User: How can an antibody grip a protein surface where greasy side chains lie among both positive and negative charges? The target is a bacterial folate-pathway enzyme, 2-amino-4-hydroxy-6-hydroxymethyldihydropteridine pyrophosphokinase.

Target: MSEAMEEKNVKEVALSLGSNVGDSYQTLLSSLKDLSRFVDDMKVSSFYRTDPMDMKYQPDFINLVVAGKTSISPDTLLKKVNSVEKKYGRARSIKYGPRTLDIDIILFGSEIVKRDDLVIPHPAFRRRLFVIEPLAEIAPEMKDPVDGKEVHEILKEARARFSNRIEKL

Starting antibody Fv: VH: QVQLVQSGAEVKKPGSSVKVSCKASGGTERISFDSWVRQAPGQGLEWMGGIVPFPGIKNYAQKFQGRVTITADESTSTAYMELSSLRSEDTAVYYCARSDLGSLFDAGLDIWGQGTMVTVSS VL: DIQMTQSPSTLSASVGDRVTITCRASQSIDKFLAWYQQKPGKAPKLLIYKASNLQSGVPSRFSGSGSGTEFTLTISSLQPDDFATYYCQQYESSPYTFGGGTKVEIK

Co-folded model of the target and the binder:
Amino acid sequence: MSEAMEEKNVKEVALSLGSNVGDSYQTLLSSLKDLSRFVDDMKVSSFYRTDPMDMKYQPDFINLVVAGKTSISPDTLLKKVNSVEKKYGRARSIKYGPRTLDIDIILFGSEIVKRDDLVIPHPAFRRRLFVIEPLAEIAPEMKDPVDGKEVHEILKEARARFSNRIEKL
Amino acid sequence: QVQLVQSGAEVKKPGSSVKVSCKASGGTERISFDSWVRQAPGQGLEWMGGIVPFPGIKNYAQKFQGRVTITADESTSTAYMELSSLRSEDTAVYYCARSDLGSLFDAGLDIWGQGTMVTVSS
Amino acid sequence: DIQMTQSPSTLSASVGDRVTITCRASQSIDKFLAWYQQKPGKAPKLLIYKASNLQSGVPSRFSGSGSGTEFTLTISSLQPDDFATYYCQQYESSPYTFGGGTKVEIK
């Protein structure tokens, strides 16, 4: 039983993580600990690798998705996610190179947020197999609040439309 | 429903080594973290180290650094702990424990093997 | 390494008593604290995770509280099945150290 019966506003969230610079596996694993400070009851997908043909000029991306519960607001979640990214990214100086960790908020309960700095559900998730495949692995019945579709349905539609190569590791 | 089954009890001489196996059954496809915990007779629990089998990331408690080697074989769903240069103080029950990664960071060690008694005596 | 100090080391109690066991960390572990029960000859059993969450199948008389450096395990009304040794474990950072244990004995 979730703590949703308390006065806390507990919501189910989905986060997508990716890394393609440095030791991507260690970066992703270490970031899970950081996320666990504000995301409870985490389910973590397998690692997935995106085919290099999708990512010209770059090494393979290693991706995973987290589903869990949180009692913090979407704004606070965004701030905390950005803070975790910073911990593993370089300073804004080009001298230190690009970021090694990207974290996107995919879903936040039934919330629909449309702001300059925050869009939930993530506007691109429905066309990204590297998000939908891992999310379906761990939370196939989680719903898109825009149209009520469950993730397993979204995956079926995305597989029919997109042929990106993705490998479950 | 995942079960961890460990290899049988062993009697060893000082200066030798022991390798304990821990086989998972019940089929889990989620990323796991396999820990090794020991308990000397009448004593408390002591965490020794752990491994994320893929991609093979290991952590060891400093007390055992240099003497312990933790490995995993994904094809057989089996983890191994080898402790070298054995002394009488290493007499203990050795447990393997597993969690998926979400459970590790959320719930700690929720699945335990039955334990393997290792006795070091001359 | 984070040291976990558990008290008391031994506790005598009667069935029906309220039992409280404490665990102190040498530095903040946020809420990353688990409680285990162990009976002689058996592997430990997880009771409480993330300081206060009850593991599935564990009786509701068990509860946990605390964050940072101070944590408690409470058994609201001790039952015969609860005579055992209890351990806390931090999993904030490796090595994931255990407390020294608390043996709960019949009075």

Expert: It has to bury nonpolar surface while leaving polar groups with partners. Every structure here is computed, and every effect on binding is a model's judgement of the interface, not a measurement. H: and L: mark the antibody's heavy and light chains, each numbered sequentially; residues without a prefix are the target's. The template is the best design so far.

User: In the first trial, how does H:p.Glu29Lys/H:p.Gly102Thr/L:p.Tyr91Ala affect the favourability of binding?

Expert: It is predicted to go up, making this the template. Position H:29 gives up a salt bridge with Lys168. H:Thr102, in CDR-H3, brushes Met42 and Val44 as glycine did, and also Lys43. L:Ala91 keeps its backbone hydrogen bond to Lys33, while L:Glu92 loses its own. These contacts don't explain the gain.

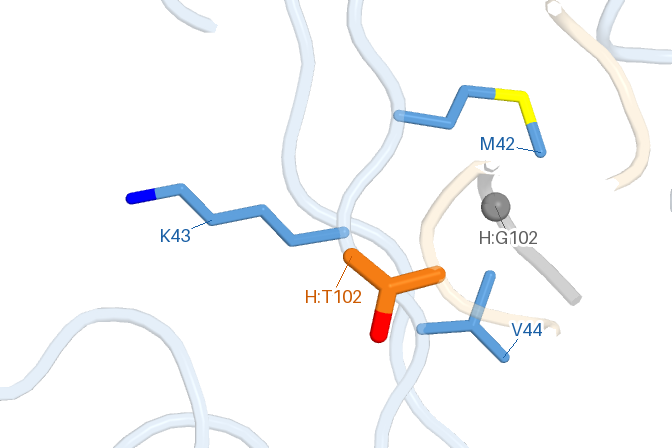
H:p.Gly102Thr beside Met42, Lys43 and Val44, with the old side chain gray, the new one orange and target residues blue. These views use one predicted model apiece and draw its polar contacts as dashes; some don't hold up in repeat predictions, and the text doesn't count them.

User: Is the effect of H:p.Val52Ile/H:p.Pro55Glu/L:p.Glu92Pro positive, negative or null?

Expert: Strongly negative, as predicted. In the template, CDR-H2's H:Val52 and H:Pro55 rest against Leu29 and Tyr25, and L:Glu92 pairs with Arg37. The variant cannot be placed reliably, so its contacts are unknown.

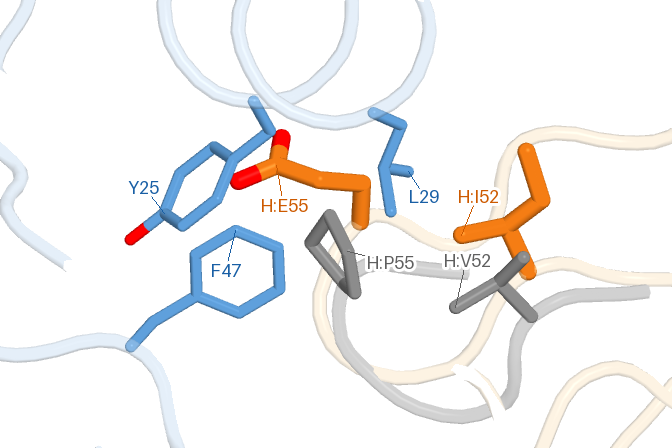
H:p.Pro55Glu/H:p.Val52Ile overlaid on the earlier pose, near Tyr25, Leu29 and Phe47.

User: Is binding better after H:p.Ile57Val/L:p.Asp30Ser?

Expert: No, it is computed to be worse. The shorter H:Val57 meets Leu29 instead of Tyr25 and Gln26. In CDR-L1, neutral L:Ser30 only grazes Arg37, where aspartate made a salt bridge. Either loss could matter.

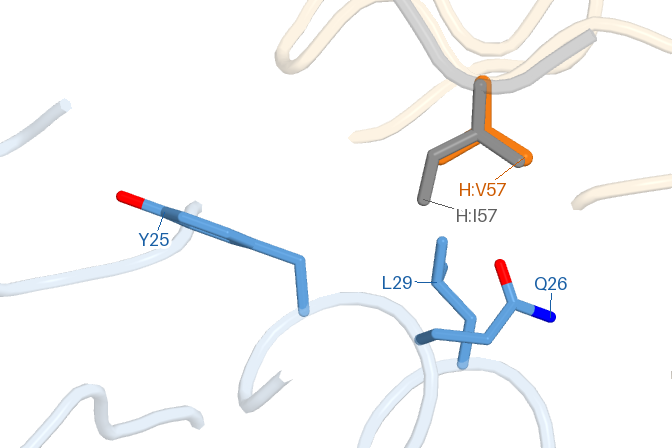
H:p.Ile57Val with Tyr25, Gln26 and Leu29.

User: My colleague thinks H:p.Pro55Tyr binds more poorly than the template. Is that so?

Expert: Yes, far more poorly in the prediction. Tyrosine keeps proline's contact with Tyr25 and adds Leu29 and Phe47, but H:Phe54 loses Phe47, and H:Phe105 loses its backbone hydrogen bond to Ser36. Proline's compact, rigid ring may be what keeps its neighbours seated.

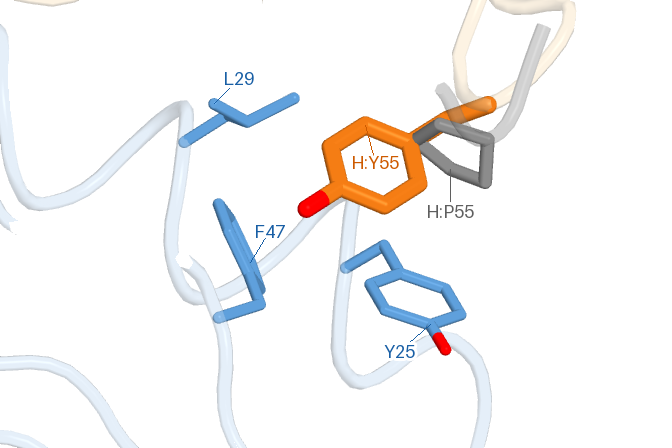
H:p.Pro55Tyr with Tyr25, Leu29 and Phe47.

User: Summarise the consequence of H:p.Ile31Thr/H:p.Phe54Val/H:p.Lys58Ile.

Expert: Reduced predicted binding. In CDR-H1, H:Ile31 lay against Ser46 and Phe47; threonine only skims Ser45 and Ser46. H:Phe54 nestled among Tyr25, Phe47 and Leu169; valine scarcely reaches the last two. Position H:58 has no lasting contact either way. Thinner hydrophobic packing is a likely cost.

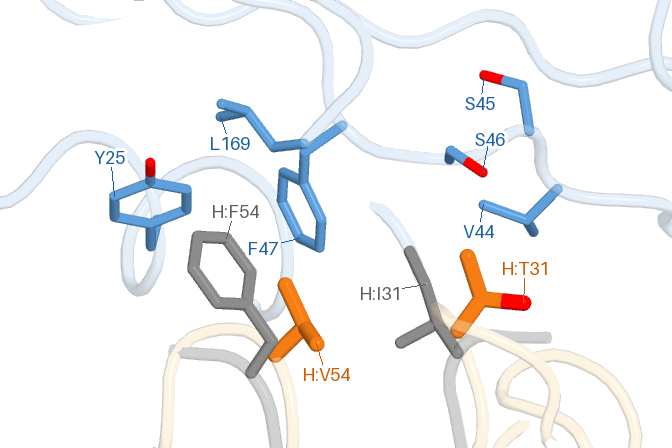
H:p.Ile31Thr/H:p.Phe54Val with Tyr25, Ser45, Ser46, Phe47 and Leu169.

User: Is the binder improved by H:p.Ile31Val/L:p.Lys31Leu?

Expert: It appears not; modelled binding worsens. H:Val31 retains Phe47 but loses Ser46, and L:Leu31 gives up lysine's faint contact with Arg37 and Asp40. L:Glu92 gains bonds to Lys33, but H:Phe105 loses its bond to Ser36.

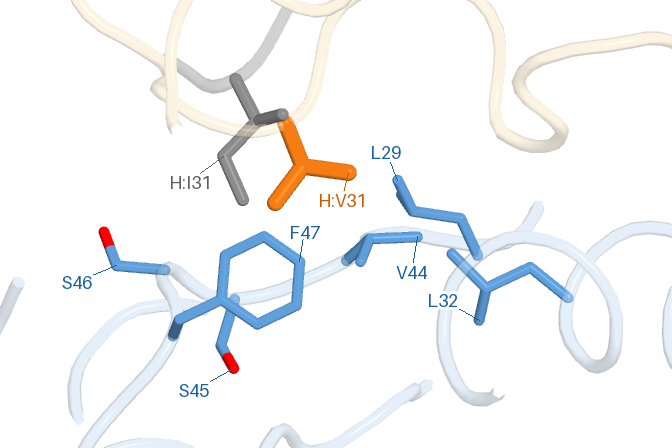
H:p.Ile31Val with Val44, Ser46 and Phe47.

User: What happens to the favourability of binding with H:p.Leu101Gln/H:p.Thr102Leu/L:p.Glu92Trp?

Expert: It is predicted to fall sharply. The old CDR-H3 residues sat lightly near Val44, and tryptophan cannot reproduce L:Glu92's salt bridge with Arg37. No dependable binding geometry emerges to show which swap matters.

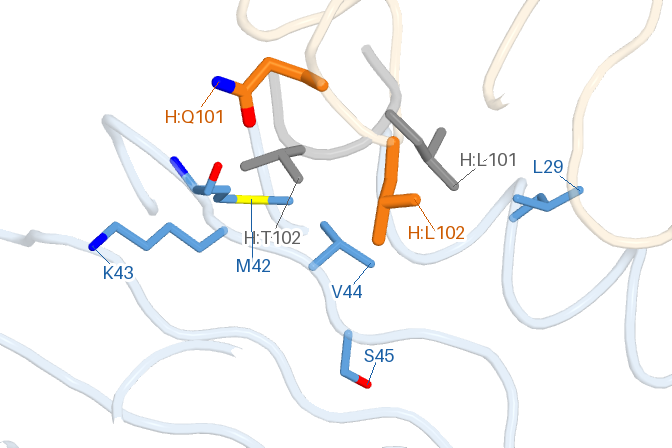
H:p.Thr102Leu/H:p.Leu101Gln overlaid on the earlier pose, near Met42, Lys43 and Val44.

User: Is H:p.Ile31Thr/H:p.Pro55Gly/H:p.Asp106Thr positive, negative or null for affinity?

Expert: Heavily negative in the model. H:Thr31 leaves Phe47, H:Gly55 hardly meets Tyr25, and H:Thr106 drops aspartate's hydrogen bond to the Asp41 backbone. H:Phe105 also lifts off Leu32. Relieving a like-charge encounter with Asp41 apparently cannot offset all this.

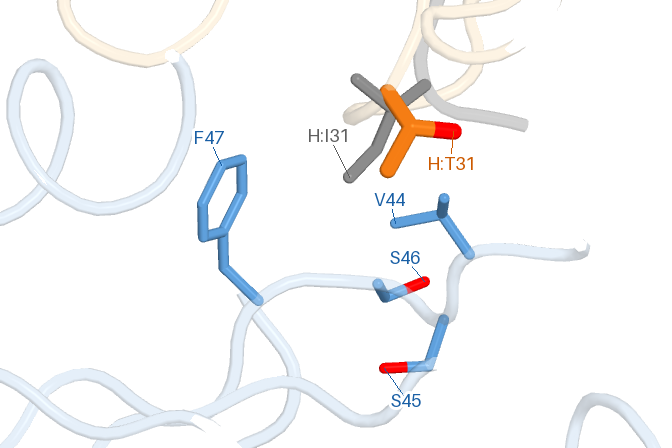
H:p.Ile31Thr with Ser45, Ser46 and Phe47.

User: Is binding better after H:p.Leu104Asn, or not?

Expert: Better, by prediction, and this becomes the template. Leucine had no stable contact, whereas asparagine lightly touches Asp41 and Met42. H:Thr102 and H:Phe105 gain backbone-to-backbone hydrogen bonds with Val44 and Met42 respectively, though H:Phe105's bond to Ser36 and L:Lys50's to Val39 disappear. A small polar residue may let CDR-H3 settle along this target loop.

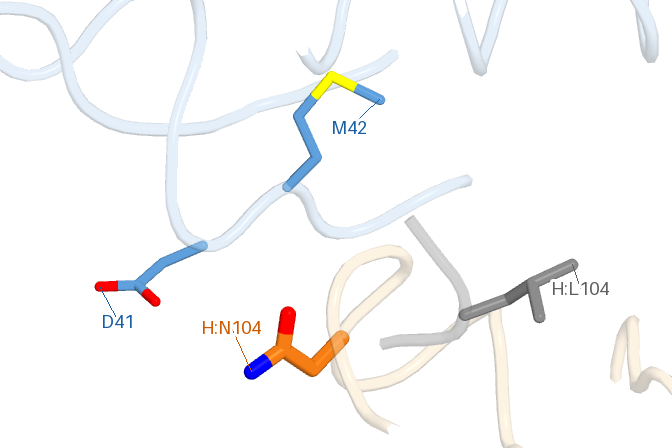
H:p.Leu104Asn beside Asp41 and Met42, with the old binder overlaid on the new pose.

User: Would my colleague be right that H:p.Ile57Asp/H:p.Thr102Pro/L:p.Asp30Lys weakens binding?

Expert: Yes, predicted binding is much weaker. With no trustworthy pose, only chemistry suggests why. Aspartate puts charge where H:Ile57 met Tyr25 and Gln26, proline lacks a backbone NH and could disrupt H:Thr102's pairing with Val44, and L:Lys30 could repel Arg37.

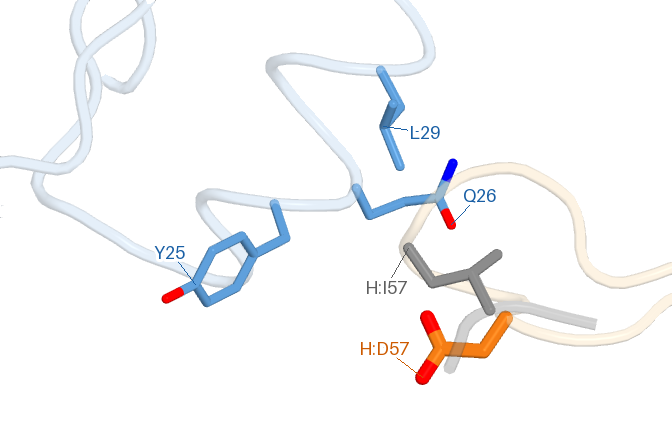
H:p.Ile57Asp overlaid on the earlier pose, near Tyr25, Gln26 and Leu29.

User: Sum up what L:p.Lys50Tyr does to binding.

Expert: It greatly reduces it, as computed. This CDR-L2 lysine forms a salt bridge with Asp40 and a hydrogen bond to the Ser36 backbone, while tyrosine merely brushes both residues. Because the swap comes alone, it suggests that this acidic spot wants a positive partner.

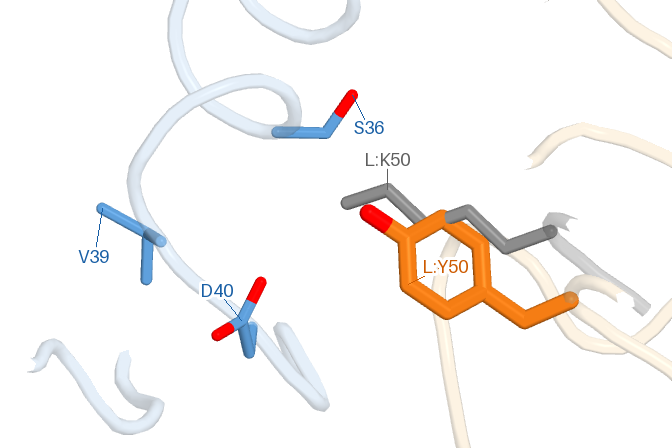
L:p.Lys50Tyr with Ser36, Val39 and Asp40.

User: Does H:p.Ile31Asn/H:p.Leu101Ile/H:p.Asp106Asn improve the binder?

Expert: It appears not; predicted binding worsens greatly. H:Asn31 trades packing against Ser46 and Phe47 for hydrogen bonds to the Val44 and Ser45 backbone. H:Ile101 drifts from Met42 and Val44 towards Leu29 and Leu32, and H:Asn106 moves from beside Asp40 to graze Lys33 and Ser36. H:Phe105 loses its Met42 bond and Val44 packing, which the new polar contacts seemingly cannot repay.

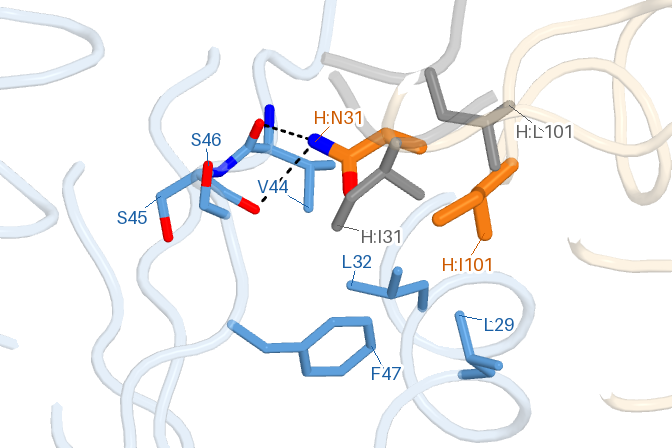
H:p.Ile31Asn/H:p.Leu101Ile with Leu29, Leu32, Val44, Ser45 and Phe47.

User: How is the favourability of binding affected by H:p.Phe54Met/L:p.Phe32Glu?

Expert: It drops steeply in the model. H:Met54 keeps Tyr25 and Leu169 but loses Phe47. L:Phe32 lay across Lys33, Ser36 and Arg37; glutamate keeps only Lys33, albeit with a salt bridge. L:Lys50 also loses its bridge to Asp40. Flat rings may cover these surfaces better than flexible chains.

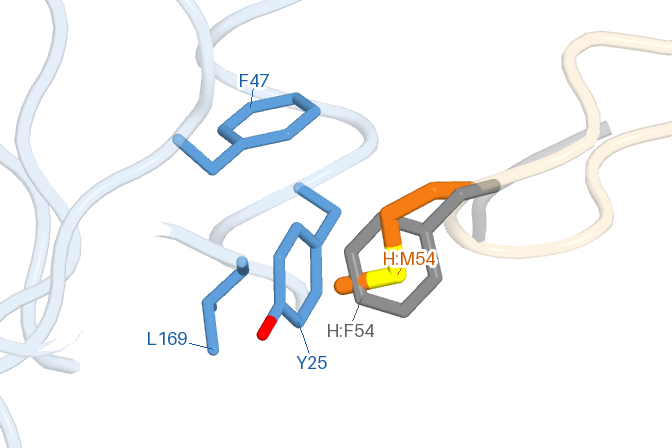
H:p.Phe54Met with Tyr25, Phe47 and Leu169.

User: Is the effect of H:p.Ile31Leu/H:p.Asp106Gly positive, negative or null?

Expert: Very negative, computationally. H:Leu31 keeps Phe47 and exchanges Ser46 for Val44, while H:Gly106 makes no persistent contact, removing a like charge near Asp40. The contacts don't account for so large a drop.

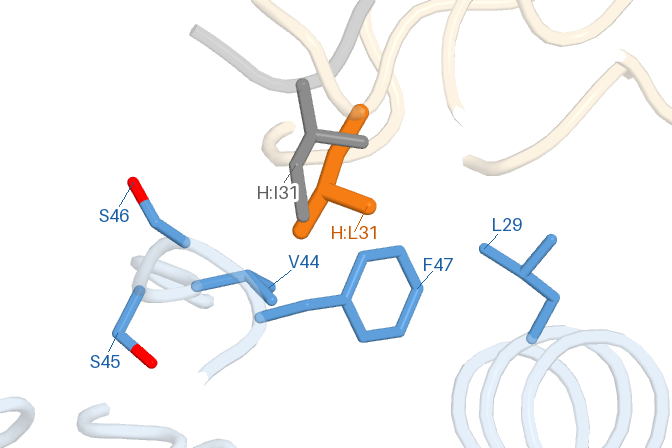
H:p.Ile31Leu with Val44, Ser46 and Phe47.

User: Is binding better after H:p.Leu101Phe/L:p.Ala91Tyr?

Expert: Yes, it is expected to be, and both swaps enter the template. Leucine only skimmed Met42 and Val44; H:Phe101 presses against Val44 and takes over the backbone pairing from H:Thr102. H:Asn104 now hydrogen-bonds to Asp41, and H:Ile31 shifts from Ser46 to Val44. The restored L:Tyr91 keeps the backbone bond to Lys33. CDR-H3 seems better seated, though neither swap is tested alone.

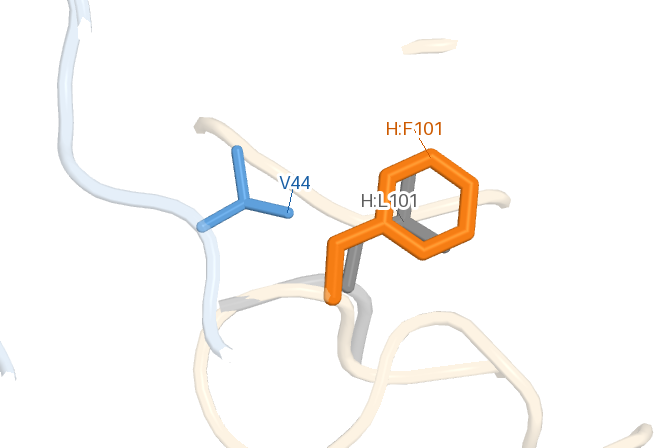
H:p.Leu101Phe with Val44.

User: My colleague expects H:p.Asp106Arg to bind more poorly. Is that true?

Expert: The prediction agrees. Aspartate sits near Asp40 and Asp41 despite their matching charge, hydrogen-bonding to the Asp41 backbone. Arginine instead lies against Lys33 and near Arg37, again among like charges, and H:Asn104 loses Asp41. Neutral replacements also appear in poorer variants, so aspartate may help organise the loop.

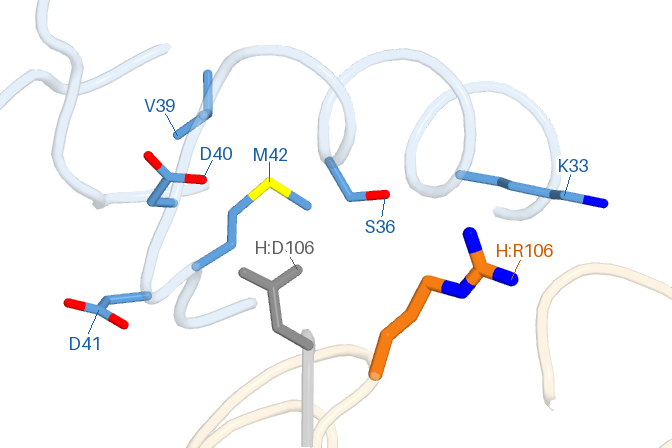
H:p.Asp106Arg with Lys33, Asp40 and Asp41.

User: Summarise the binding consequence of H:p.Phe105Tyr/L:p.Asp30Gly/L:p.Lys50Gly.

Expert: Greatly reduced predicted binding, with no credible pose. H:Phe105 fits among Leu32, Lys33, Ser36, Met42 and Val44, where an added hydroxyl might be awkward. The glycines also remove the salt-bridge partners of Arg37 and Asp40, so the tyrosine cannot be singled out.

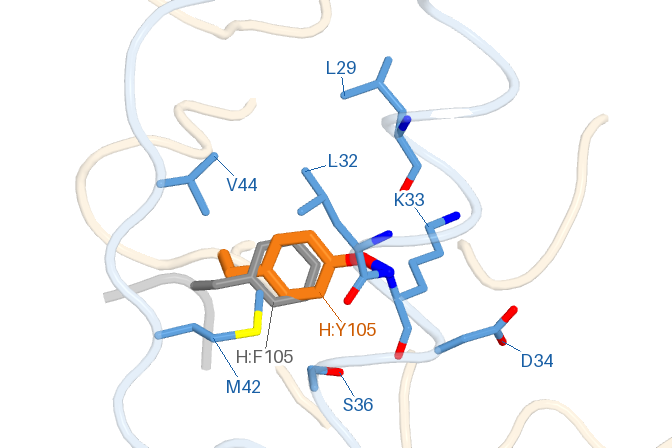
H:p.Phe105Tyr overlaid on the earlier pose, near Leu32, Lys33, Ser36, Met42 and Val44.

User: Which design is best overall?

Expert: The one carrying H:p.Glu29Lys/H:p.Leu101Phe/H:p.Gly102Thr/H:p.Leu104Asn, with the original light chain. It is predicted to bind far better than the start, through a confidently modelled interface.

Its sequence: VH: QVQLVQSGAEVKKPGSSVKVSCKASGGTKRISFDSWVRQAPGQGLEWMGGIVPFPGIKNYAQKFQGRVTITADESTSTAYMELSSLRSEDTAVYYCARSDFTSNFDAGLDIWGQGTMVTVSS VL: DIQMTQSPSTLSASVGDRVTITCRASQSIDKFLAWYQQKPGKAPKLLIYKASNLQSGVPSRFSGSGSGTEFTLTISSLQPDDFATYYCQQYESSPYTFGGGTKVEIK

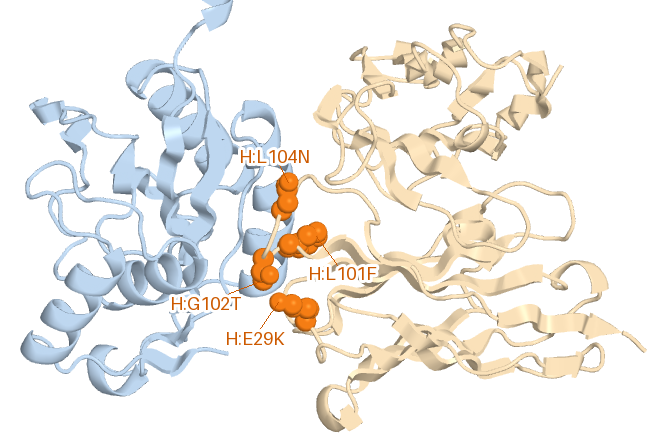
The whole final complex, with the target pale blue, the binder pale orange and side chains that differ from the start as orange spheres.

User: What does this target want from a binder?

Expert: The predictions favour nonpolar side chains over the patch formed by Tyr25, Leu29, Phe47 and Leu169: aliphatic H:Ile31, H:Val52 and H:Ile57, aromatic H:Phe54 and compact H:Pro55. Along the loop from Asp41 to Val44, they favour H:Phe101 and H:Phe105, which combine packing with backbone hydrogen bonds, alongside small, polar H:Asn104 and H:Asp106. The light chain matches the charges, with L:Lys31 and L:Lys50 facing Asp40 and L:Asp30 and L:Glu92 facing Arg37, while L:Phe32 covers the helix from Lys33 to Arg37.

Single swaps argue against tyrosine at H:55 or L:50 and arginine at H:106. Combined swaps suggest, less firmly, avoiding smaller or polar residues on the hydrophobic patch and keeping the salt bridges to Arg37 and Asp40.